# Reviewing a minibinder against a bacterial four-helix bundle

A binder at this site faces a problem of mixed chemistry. The target, a four-helix bundle protein from bacteria, presents hydrophobic side chains alongside a basic loop and a helix rich in acids. Covering the greasy surface means taking water away close to charged groups, which need either solvent or a partner.

Target sequence: MRDEVDKDEGGGVRDESEKDPSFPVSIPAEGKPRQDLRNRLKVYALRVLKLYDALPKRGAVHIITHQLARSGTSPLAHYREACRAKSNADFISKIEGGLQELDESDGWLELLVDGKYVPAKKLESLRAETNELISIFVTMVVNTKKRGKR

Starting minibinder, 63 residues: MSERERSIEEFVRVLREAAEINDEIEDGDDNGLTDEERRRLKRRLPKLLRLLERIQRRIRRQA

In silico complex, binder last:
């Protein structure tokens, strides 16, 4: 996505249009950065589901991991919708929905650790990935807003 | 007591209730629940889960 921000700027049809509520149909053919992030979000969802399957089905820990399973699998769907967005505003709306789910997931993971339900070391990698995905989604929103200001 | 501390206390109470209800649903035969009682608990649990989401979001905003 990093250089995707630049596609709005050129004279090309890749993702241009501020006056057209119907975002240009030139939303680029799905390029490698978008496919890479889609796959990364799928892997993330699968890691969340694996954690869910590994934890008890009783007590407070189960309630927290059930909530995490829902929130951690939703960003993939939000991103897929964003890739089919009809406008910059539509794209931002979809990405912000996914960002909310990632932020919620970060909160559930924090509770699993702070409540001593799961050792911090076991969740270190998943928490790091959650925060990286949050940063990526924030960057997408910021970059799309910059393009729309033209 | 701060507003955030009150929100955390509310979260813990709702979490405890949700966990108790889930455990009762999972224990079914052992605790003598009728089908009707089980259905009532299954309807209540999602409401508590949505409430937990709202409280957790509030706590994170208060951080």
């Amino acid at each position: 996505m990093r250089d995707e921000v630049d596609k709005d700027e050129g004279g090309g049809v890749r993702d241009e249009s501020e006056k057209d509520p119907s975002f240009p149909v030139s939303i680029p053919a799905e390029g490698k950065p978008r496919q890479d992030l889609r796959n990364r979000l799928k892997v993330y969802a699968l890691r969340v589901l694996k954690l869910y399957d590994a934890l008890p089905k009783r007590g407070a820990v189960h309630i927290i991991t059930h909530q995490l399973a829902r929130s951690g699998t939703s960003p993939l769907a939000h991103y897929r919708e964003a890739c089919r967005a009809k406008s910059n505003a539509d794209f931002i709306s979809k990405i912000e929905g996914g960002l909310q789910e990632l932020d919620e997931s970060d909160g559930w993971l924090e509770l699993l650790v702070d409540g001593k339900y799961v050792p911090a070391k076991k969740l270190e990698s998943l928490r790091a990935e959650t925060n990286e995905l949050i940063s990526i989604f924030v960057t997408m929103v910021v970059n799309t807003k910059k393009r729309g200001k033209r | 007591m701060s507003e955030r501390e009150r929100s955390i206390e509310e979260f813990v109470r709702v979490l405890r209730e949700a966990a108790e209800i889930n455990d009762e649903i999972e224990d079914g035969d052992d605790n003598g629940l009728t089908d009707e009682e089980r259905r009532r608990l299954k309807r209540r649990l999602p409401k508590l889960l949505r409430l937990l989401e709202r409280i957790q979001r509030r706590i994170r905003r208060q951080a």

All structures and binding outcomes here were computed, and none was measured. Each step mutated the template, meaning the best design up to that point, and was compared with it. The binder met the target through two helices.

## Step 1: Leucine 49 to phenylalanine

Binder Leu49, on the second helix, lay against target Ile63 and Gln67, with a backbone hydrogen bond to Gln67. The predicted verdict on phenylalanine was that binding worsened sharply, and the mutation was dropped. The ring kept those contacts and also reached target His66, so the contacts did not explain the loss.

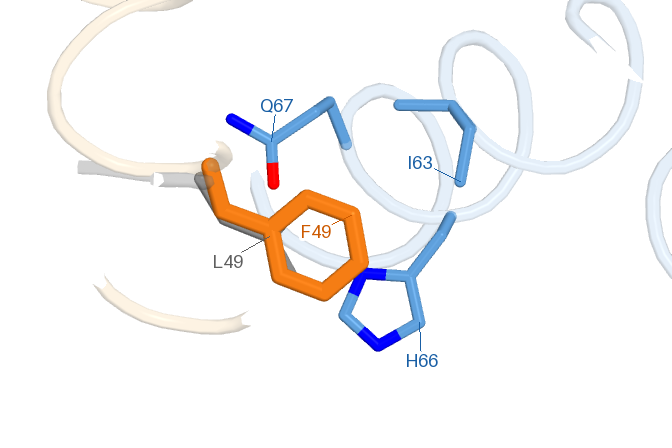
Leucine 49 to phenylalanine beside target Ile63, His66 and Gln67, with the old side chain gray, the new one orange and target residues blue. In every panel, a dashed line is a polar contact in that particular model; the text goes by what most predictions agree on, which may be fewer bonds.

## Step 2: Alanine 19 to tryptophan

Binder Ala19, on the first helix, rested on Gly59 in the target's loop. Engineered into the template, tryptophan greatly loosened predicted binding and was discarded. The variant could not be placed reliably on the target. Glycine lets a neighboring helix come very close, probably too close to admit an indole ring.

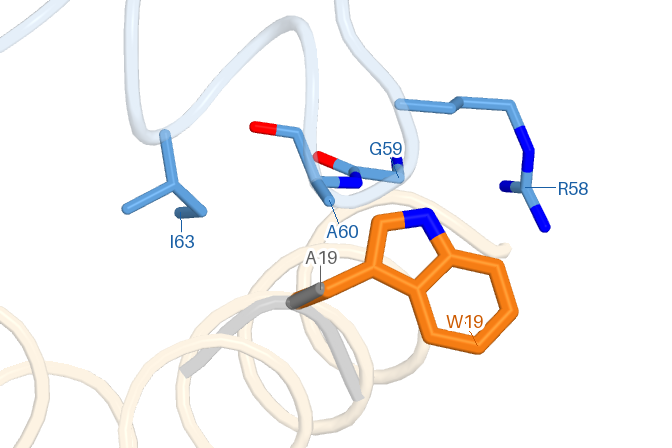
Alanine 19 to tryptophan, laid onto the earlier design's pose, with target Arg58, Gly59, Ala60 and Ile63.

## Step 3: Leucine 52 to phenylalanine and arginine 60 to valine

Binder Leu52 grazed target Ile63 and Trp108, while binder Arg60 lay over target Gly107 and formed salt bridges with Asp103, Asp106 and Glu110. Incorporating both mutations was predicted to reduce affinity severely, and neither was kept. No dependable binding geometry emerged. Removing a positive charge from that acidic cluster was a plausible cause, but the larger ring could also have contributed.

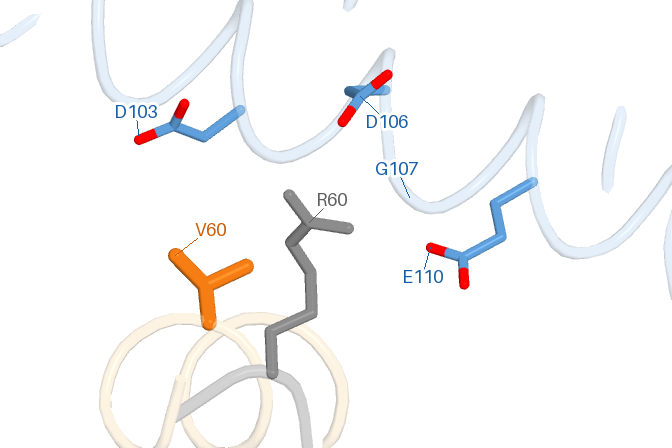
Arginine 60 to valine with target Asp103, Asp106, Gly107 and Glu110.

## Step 4: Aspartate 23 to glutamine

Binder Asp23 lay against target Arg58, formed a salt bridge with it and hydrogen-bonded to the backbone of Gly59. Glutamine, placed in the template, shifted modelled binding very unfavorably and was set aside. The complex became uncertain. A longer, neutral amide may have been unable to replace a short carboxylate that suited both the loop's charge and its backbone.

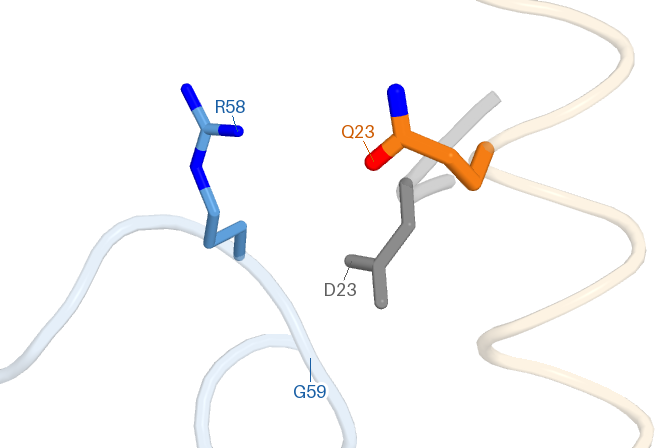
Aspartate 23 to glutamine with target Arg58 and Gly59.

## Step 5: Aspartate 23 to serine

The binder's same link to target Arg58 and Gly59 was changed again. Introducing serine greatly decreased predicted affinity, so aspartate stayed.

Ser23 hydrogen-bonded to target Arg58 but lost the salt bridge and the bond to Gly59. Elsewhere, binder Ala18 left target Ile63 and binder Leu49 left target Gln67. New contacts, including salt bridges from binder Arg4 to target Glu110 and Asp114, did not make up the difference. The carboxylate appeared to help position the whole binder.

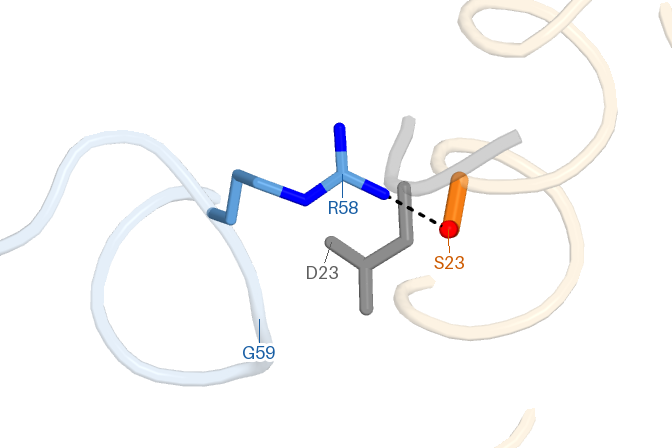
Aspartate 23 to serine with target Arg58 and Gly59.

## Step 6: Asparagine 22 to aspartate

Binder Asn22 sat against target Ile63. With aspartate there, computed affinity was far lower than the template's, and the mutation was rejected.

Asp22 still touched Ile63, but binder Leu49 lost its backbone bond to target Gln67. Binder Arg4 again gained its salt bridges, and binder Gln56 reached target Leu111. Since the two side chains are nearly the same shape, the likely cost was placing a charge against a hydrophobic surface, or losing the amide's hydrogen-bond donor.

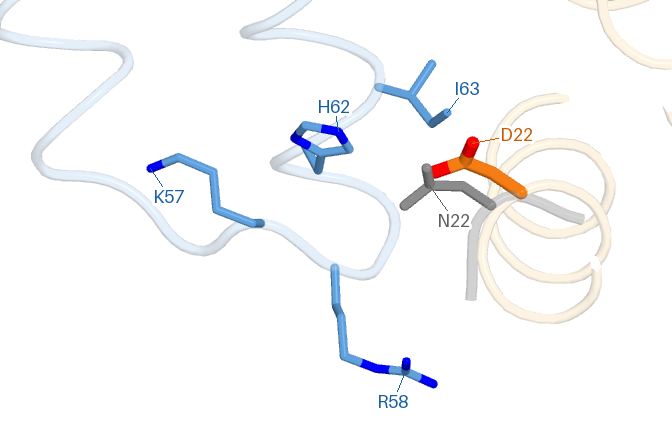
Asparagine 22 to aspartate with target Lys57, Arg58, His62 and Ile63.

## Step 7: Asparagine 22 to threonine and glutamate 26 to tyrosine

Binder Asn22 touched target Ile63, whereas binder Glu26 had no consistent partner. Predicted binding worsened markedly with the pair, and both were abandoned. The variant had no trustworthy placement. Branched threonine may have fitted poorly where the amide sat, although its effect could not be separated from the tyrosine's.

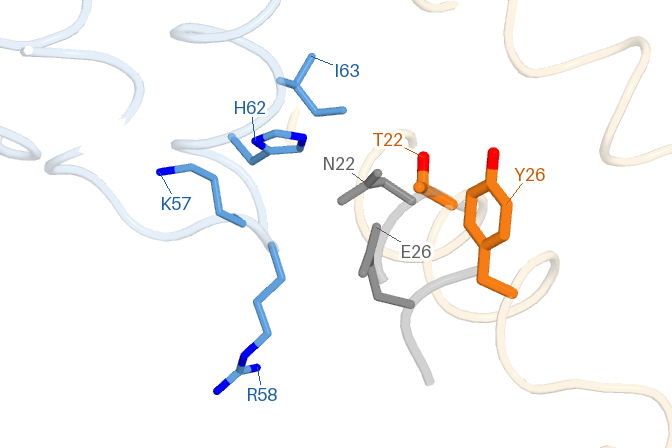
Asparagine 22 to threonine and glutamate 26 to tyrosine with target Lys57, Arg58, His62 and Ile63.

## Step 8: Alanine 18 to tyrosine and alanine 19 to valine

Binder Ala18 and Ala19 met target Ile63 and Gly59, respectively. Together, the mutations loosened modelled binding drastically, and the template kept both alanines. How the variant would dock was unclear. Added bulk probably held the first helix away from the target, though either mutation could have been responsible.

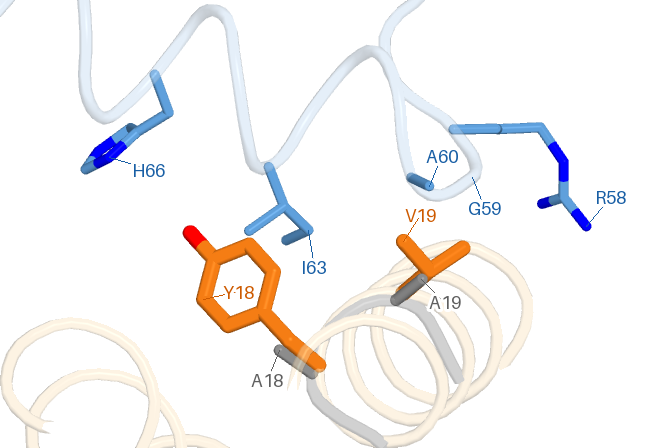
Alanine 18 to tyrosine and alanine 19 to valine, laid onto the earlier design's pose, with target Arg58, Gly59, Ala60, Ile63 and His66.

## Step 9: Arginine 57 to asparagine

Binder Arg57 formed a salt bridge with target Glu104. Incorporating asparagine was predicted to reduce affinity, less severely than the preceding mutations, and it was not retained. Asn57 made no lasting contact, presumably lacking both the reach and the charge to engage the target's acidic helix.

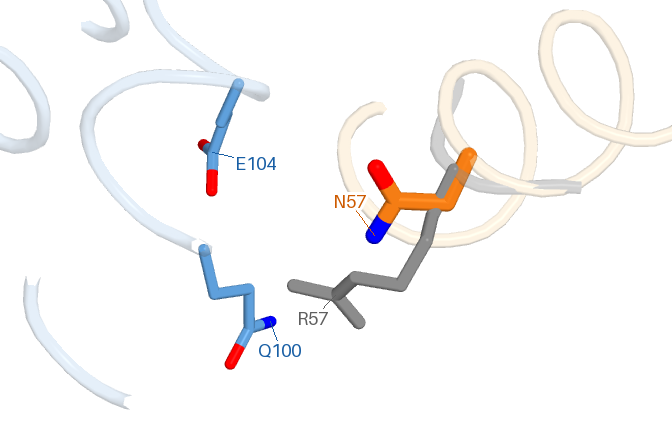
Arginine 57 to asparagine with target Gln100 and Glu104.

## Step 10: Leucine 15 to tyrosine

Binder Leu15 nestled among target Ala60, Ile63 and Ile64. Tyrosine shifted predicted binding strongly for the worse and was discarded. No reliable complex was obtained. A long, rigid ring probably could not follow a small hydrophobic surface that suited branched leucine.

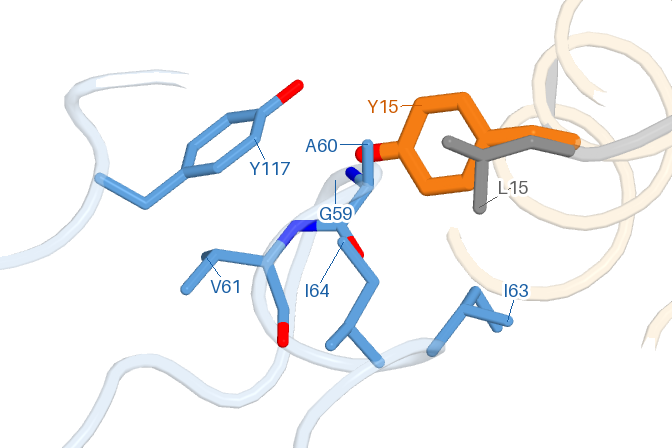
Leucine 15 to tyrosine, laid onto the earlier design's pose, with target residues including Ala60, Ile63, Ile64 and Tyr117.

## Step 11: Alanine 19 to glutamate

This step returned to the binder methyl group facing target Gly59. Introducing glutamate decreased computed affinity steeply, and alanine remained. The binder's position was again unresolved. Glutamate would add a hard-to-bury charge, but bulk was the feature shared by every replacement tried here, suggesting a shortage of room.

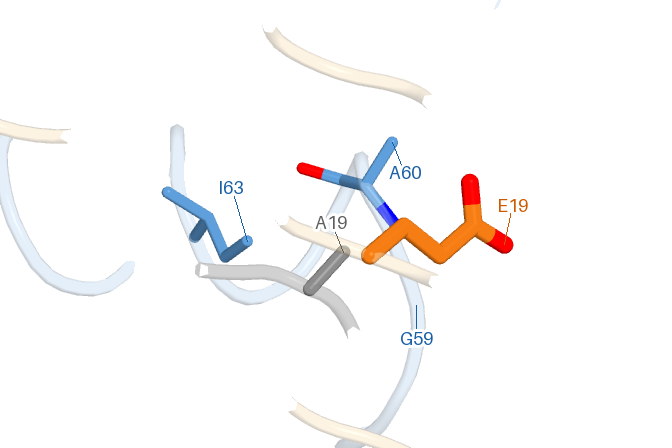
Alanine 19 to glutamate with target Gly59, Ala60 and Ile63.

## Step 12: Leucine 15 to phenylalanine

Binder Leu15, against target Ala60, Ile63 and Ile64, was next given a ring without a hydroxyl. Relative to the template, predicted affinity was much lower, so leucine stayed. This variant also lacked a credible docked structure. With both aromatics faring badly, ring size or shape seemed a likelier obstacle than polarity.

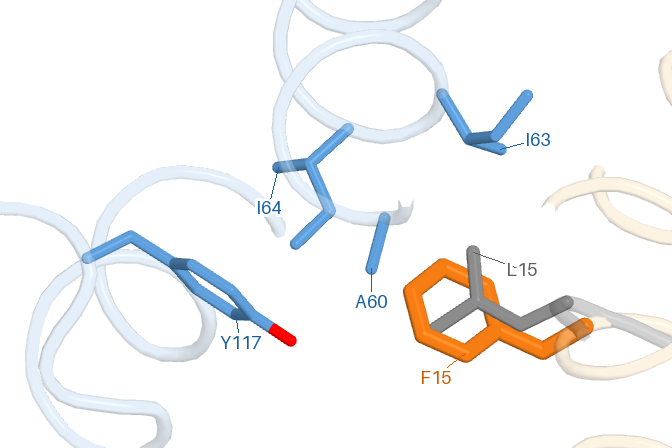
Leucine 15 to phenylalanine with target Ala60, Ile63, Ile64 and Tyr117.

## Step 13: Leucine 49 to tyrosine

Binder Leu49 still contacted target Ile63 and Gln67. The predicted verdict on tyrosine was that binding improved, and this variant became the template.

Tyr49 lay against target Ile63, His66 and Gln67 and preserved the backbone bond to Gln67. Phenylalanine had made the same contacts, so these could not account for the opposite outcomes. The hydroxyl may have made the ring more compatible with a partly polar surface, although no hydrogen bond from it to the target was identified.

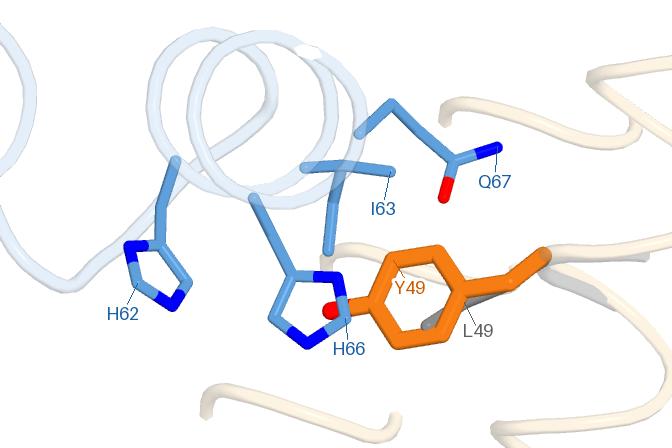
Leucine 49 to tyrosine with target His62, Ile63, His66 and Gln67.

## Step 14: Valine 12 to tyrosine

Binder Val12, on the first helix, had no regular contact with the target. Engineered into the template, tyrosine roughly preserved predicted binding and was not carried forward. It only brushed target Leu111. The position apparently had room for a ring but offered it little surface to cover.

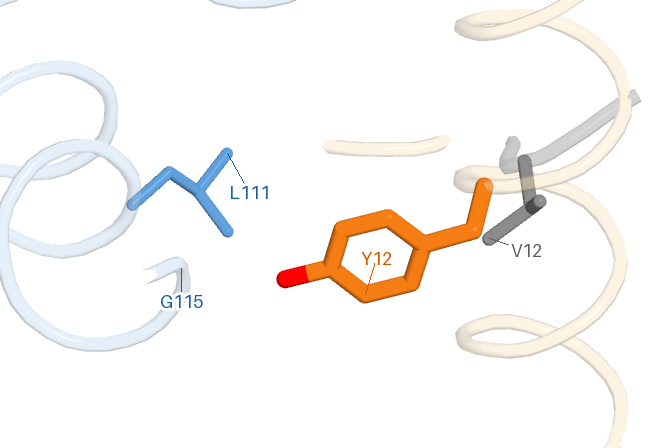
Valine 12 to tyrosine with target Leu111 and Gly115.

## Step 15: Glutamate 53 to serine

Binder Glu53 formed a salt bridge with target Arg70 but also pressed against the like-charged target Glu104. Incorporating serine was predicted to boost affinity, and it joined Tyr49 in the template.

Ser53 hydrogen-bonded to target Gln67 and Glu104. A small hydroxyl thus turned a repulsive neighbor into a partner, which probably outweighed the lost salt bridge.

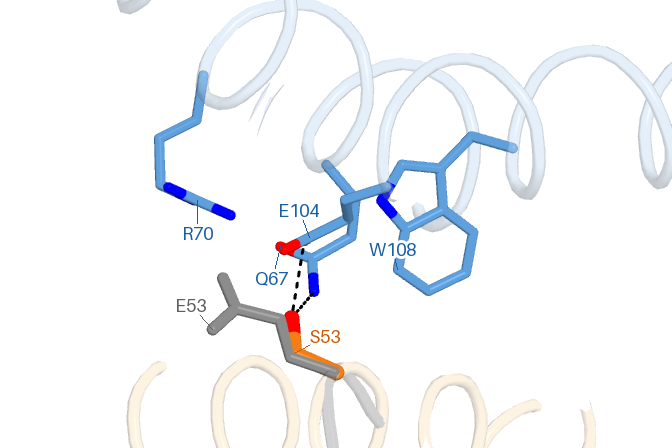
Glutamate 53 to serine with target Gln67, Arg70, Glu104 and Trp108.

## Step 16: Aspartate 23 to tryptophan

In the current template, binder Asp23 lay against target Arg58 and hydrogen-bonded to the Gly59 backbone. Tryptophan shifted modelled binding heavily in the unfavorable direction and was dropped. The variant had no well-defined placement. Indole can stack on arginine, but, like glutamine and serine, it probably could not reproduce the short carboxylate's hold on the loop backbone.

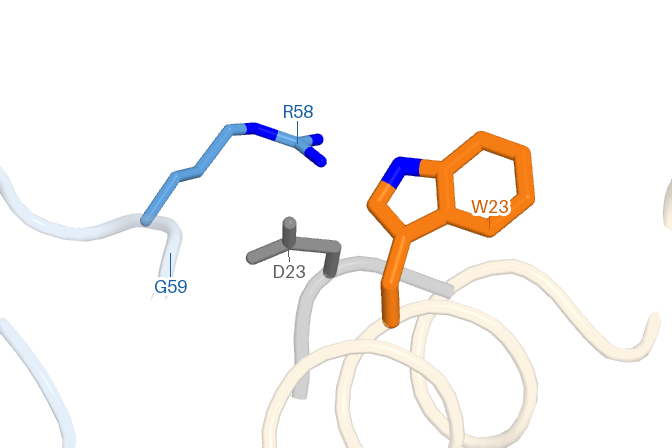
Aspartate 23 to tryptophan with target Arg58 and Gly59.

## Step 17: Phenylalanine 11 to glutamate

Binder Phe11 covered target Trp108 and Leu111. Introducing glutamate decreased predicted affinity, and phenylalanine was retained.

Glu11 made only glancing contact with those residues, and binder Leu15 lost target Ala60. Binder Arg57 gained a salt bridge to target Glu101 but approached the like-charged Arg70. The loss most likely came from replacing hydrophobic cover with a group that prefers water.

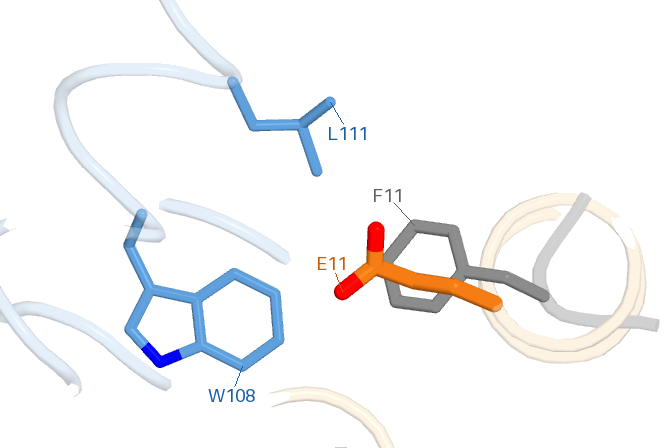
Phenylalanine 11 to glutamate with target Trp108 and Leu111.

## Step 18: Arginine 50 to aspartate and glutamine 56 to methionine

Binder Arg50 had no persistent partner, while binder Gln56 lay on target Gly107 and Trp108. With both mutations, computed affinity was raised relative to the template, and both were kept.

Asp50 formed a salt bridge with target Arg70, restoring the kind of pairing given up in step 15. Met56 covered the same residues as glutamine, with a less polar side chain that plausibly suited the tryptophan. Binder Tyr49 gained a backbone hydrogen bond to Arg70 and binder Arg57 a salt bridge to target Glu101, while binder Ser53 lost its bond to target Gln67. Neither mutation was tested alone, so the credit belonged to the pair.

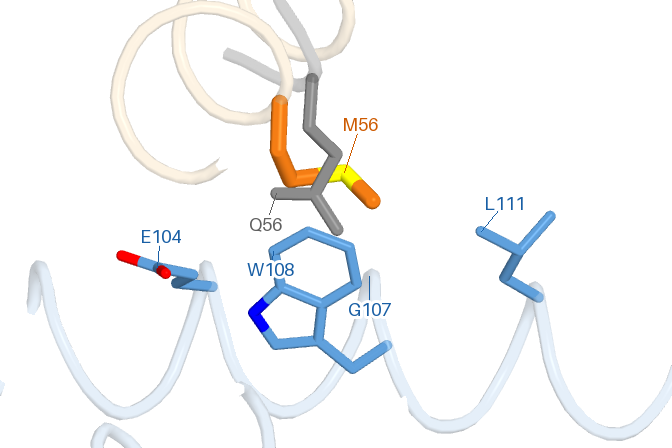
Glutamine 56 to methionine with target Glu104, Gly107, Trp108 and Leu111.

## The resulting design

The best design came from step 18 and carried Tyr49, Asp50, Ser53 and Met56, all on the binder's second helix. It was predicted to bind far better than the starting design, with a confidently modelled interface.

Final sequence: MSERERSIEEFVRVLREAAEINDEIEDGDDNGLTDEERRRLKRRLPKLYDLLSRIMRRIRRQA

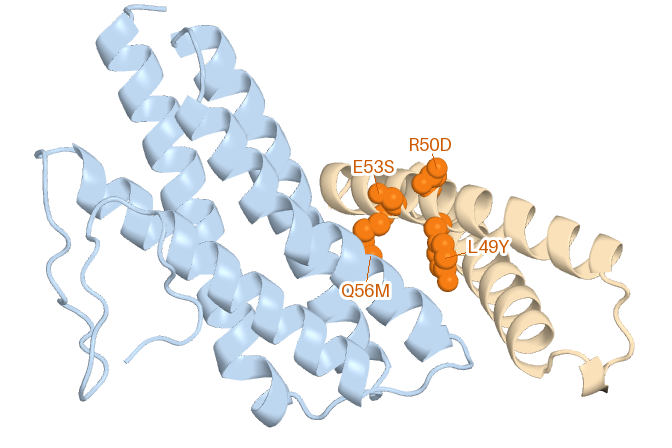
The whole final complex, with the target pale blue, the binder pale orange and side chains that differ from the start shown as orange spheres.

## What this target wants from a binder

On the binder's first helix, the predictions favored a close fit: an aromatic Phe11 over target Trp108 and Leu111, an aliphatic Leu15 against Ala60 and Ile63, and a small Ala19 facing Gly59. Binder Ala18 also touched Ile63, but was never changed alone. At the target's loop they favored neutral Asn22, whose final contacts included a hydrogen bond to the Lys57 backbone, and a short acid, Asp23, bonded to the Gly59 backbone. Binder Asp27, never varied, paired with target Arg58.

On the second helix, they favored tyrosine at 49 beside target His66 and Gln67, and a small hydrogen-bond donor at 53 for target Glu104. An acid at 50 facing target Arg70 and methionine at 56 over Trp108 were favored as a pair. Long, basic side chains at 57 and 60 matched the target's acids from Glu101 to Glu110, with more direct evidence for 57.

The predictions argued against rings at binder position 15, extra bulk at 19, a negative charge at 11 or 22, replacing Asp23, phenylalanine at 49, and an acid at 53 pressed against the target's Glu104.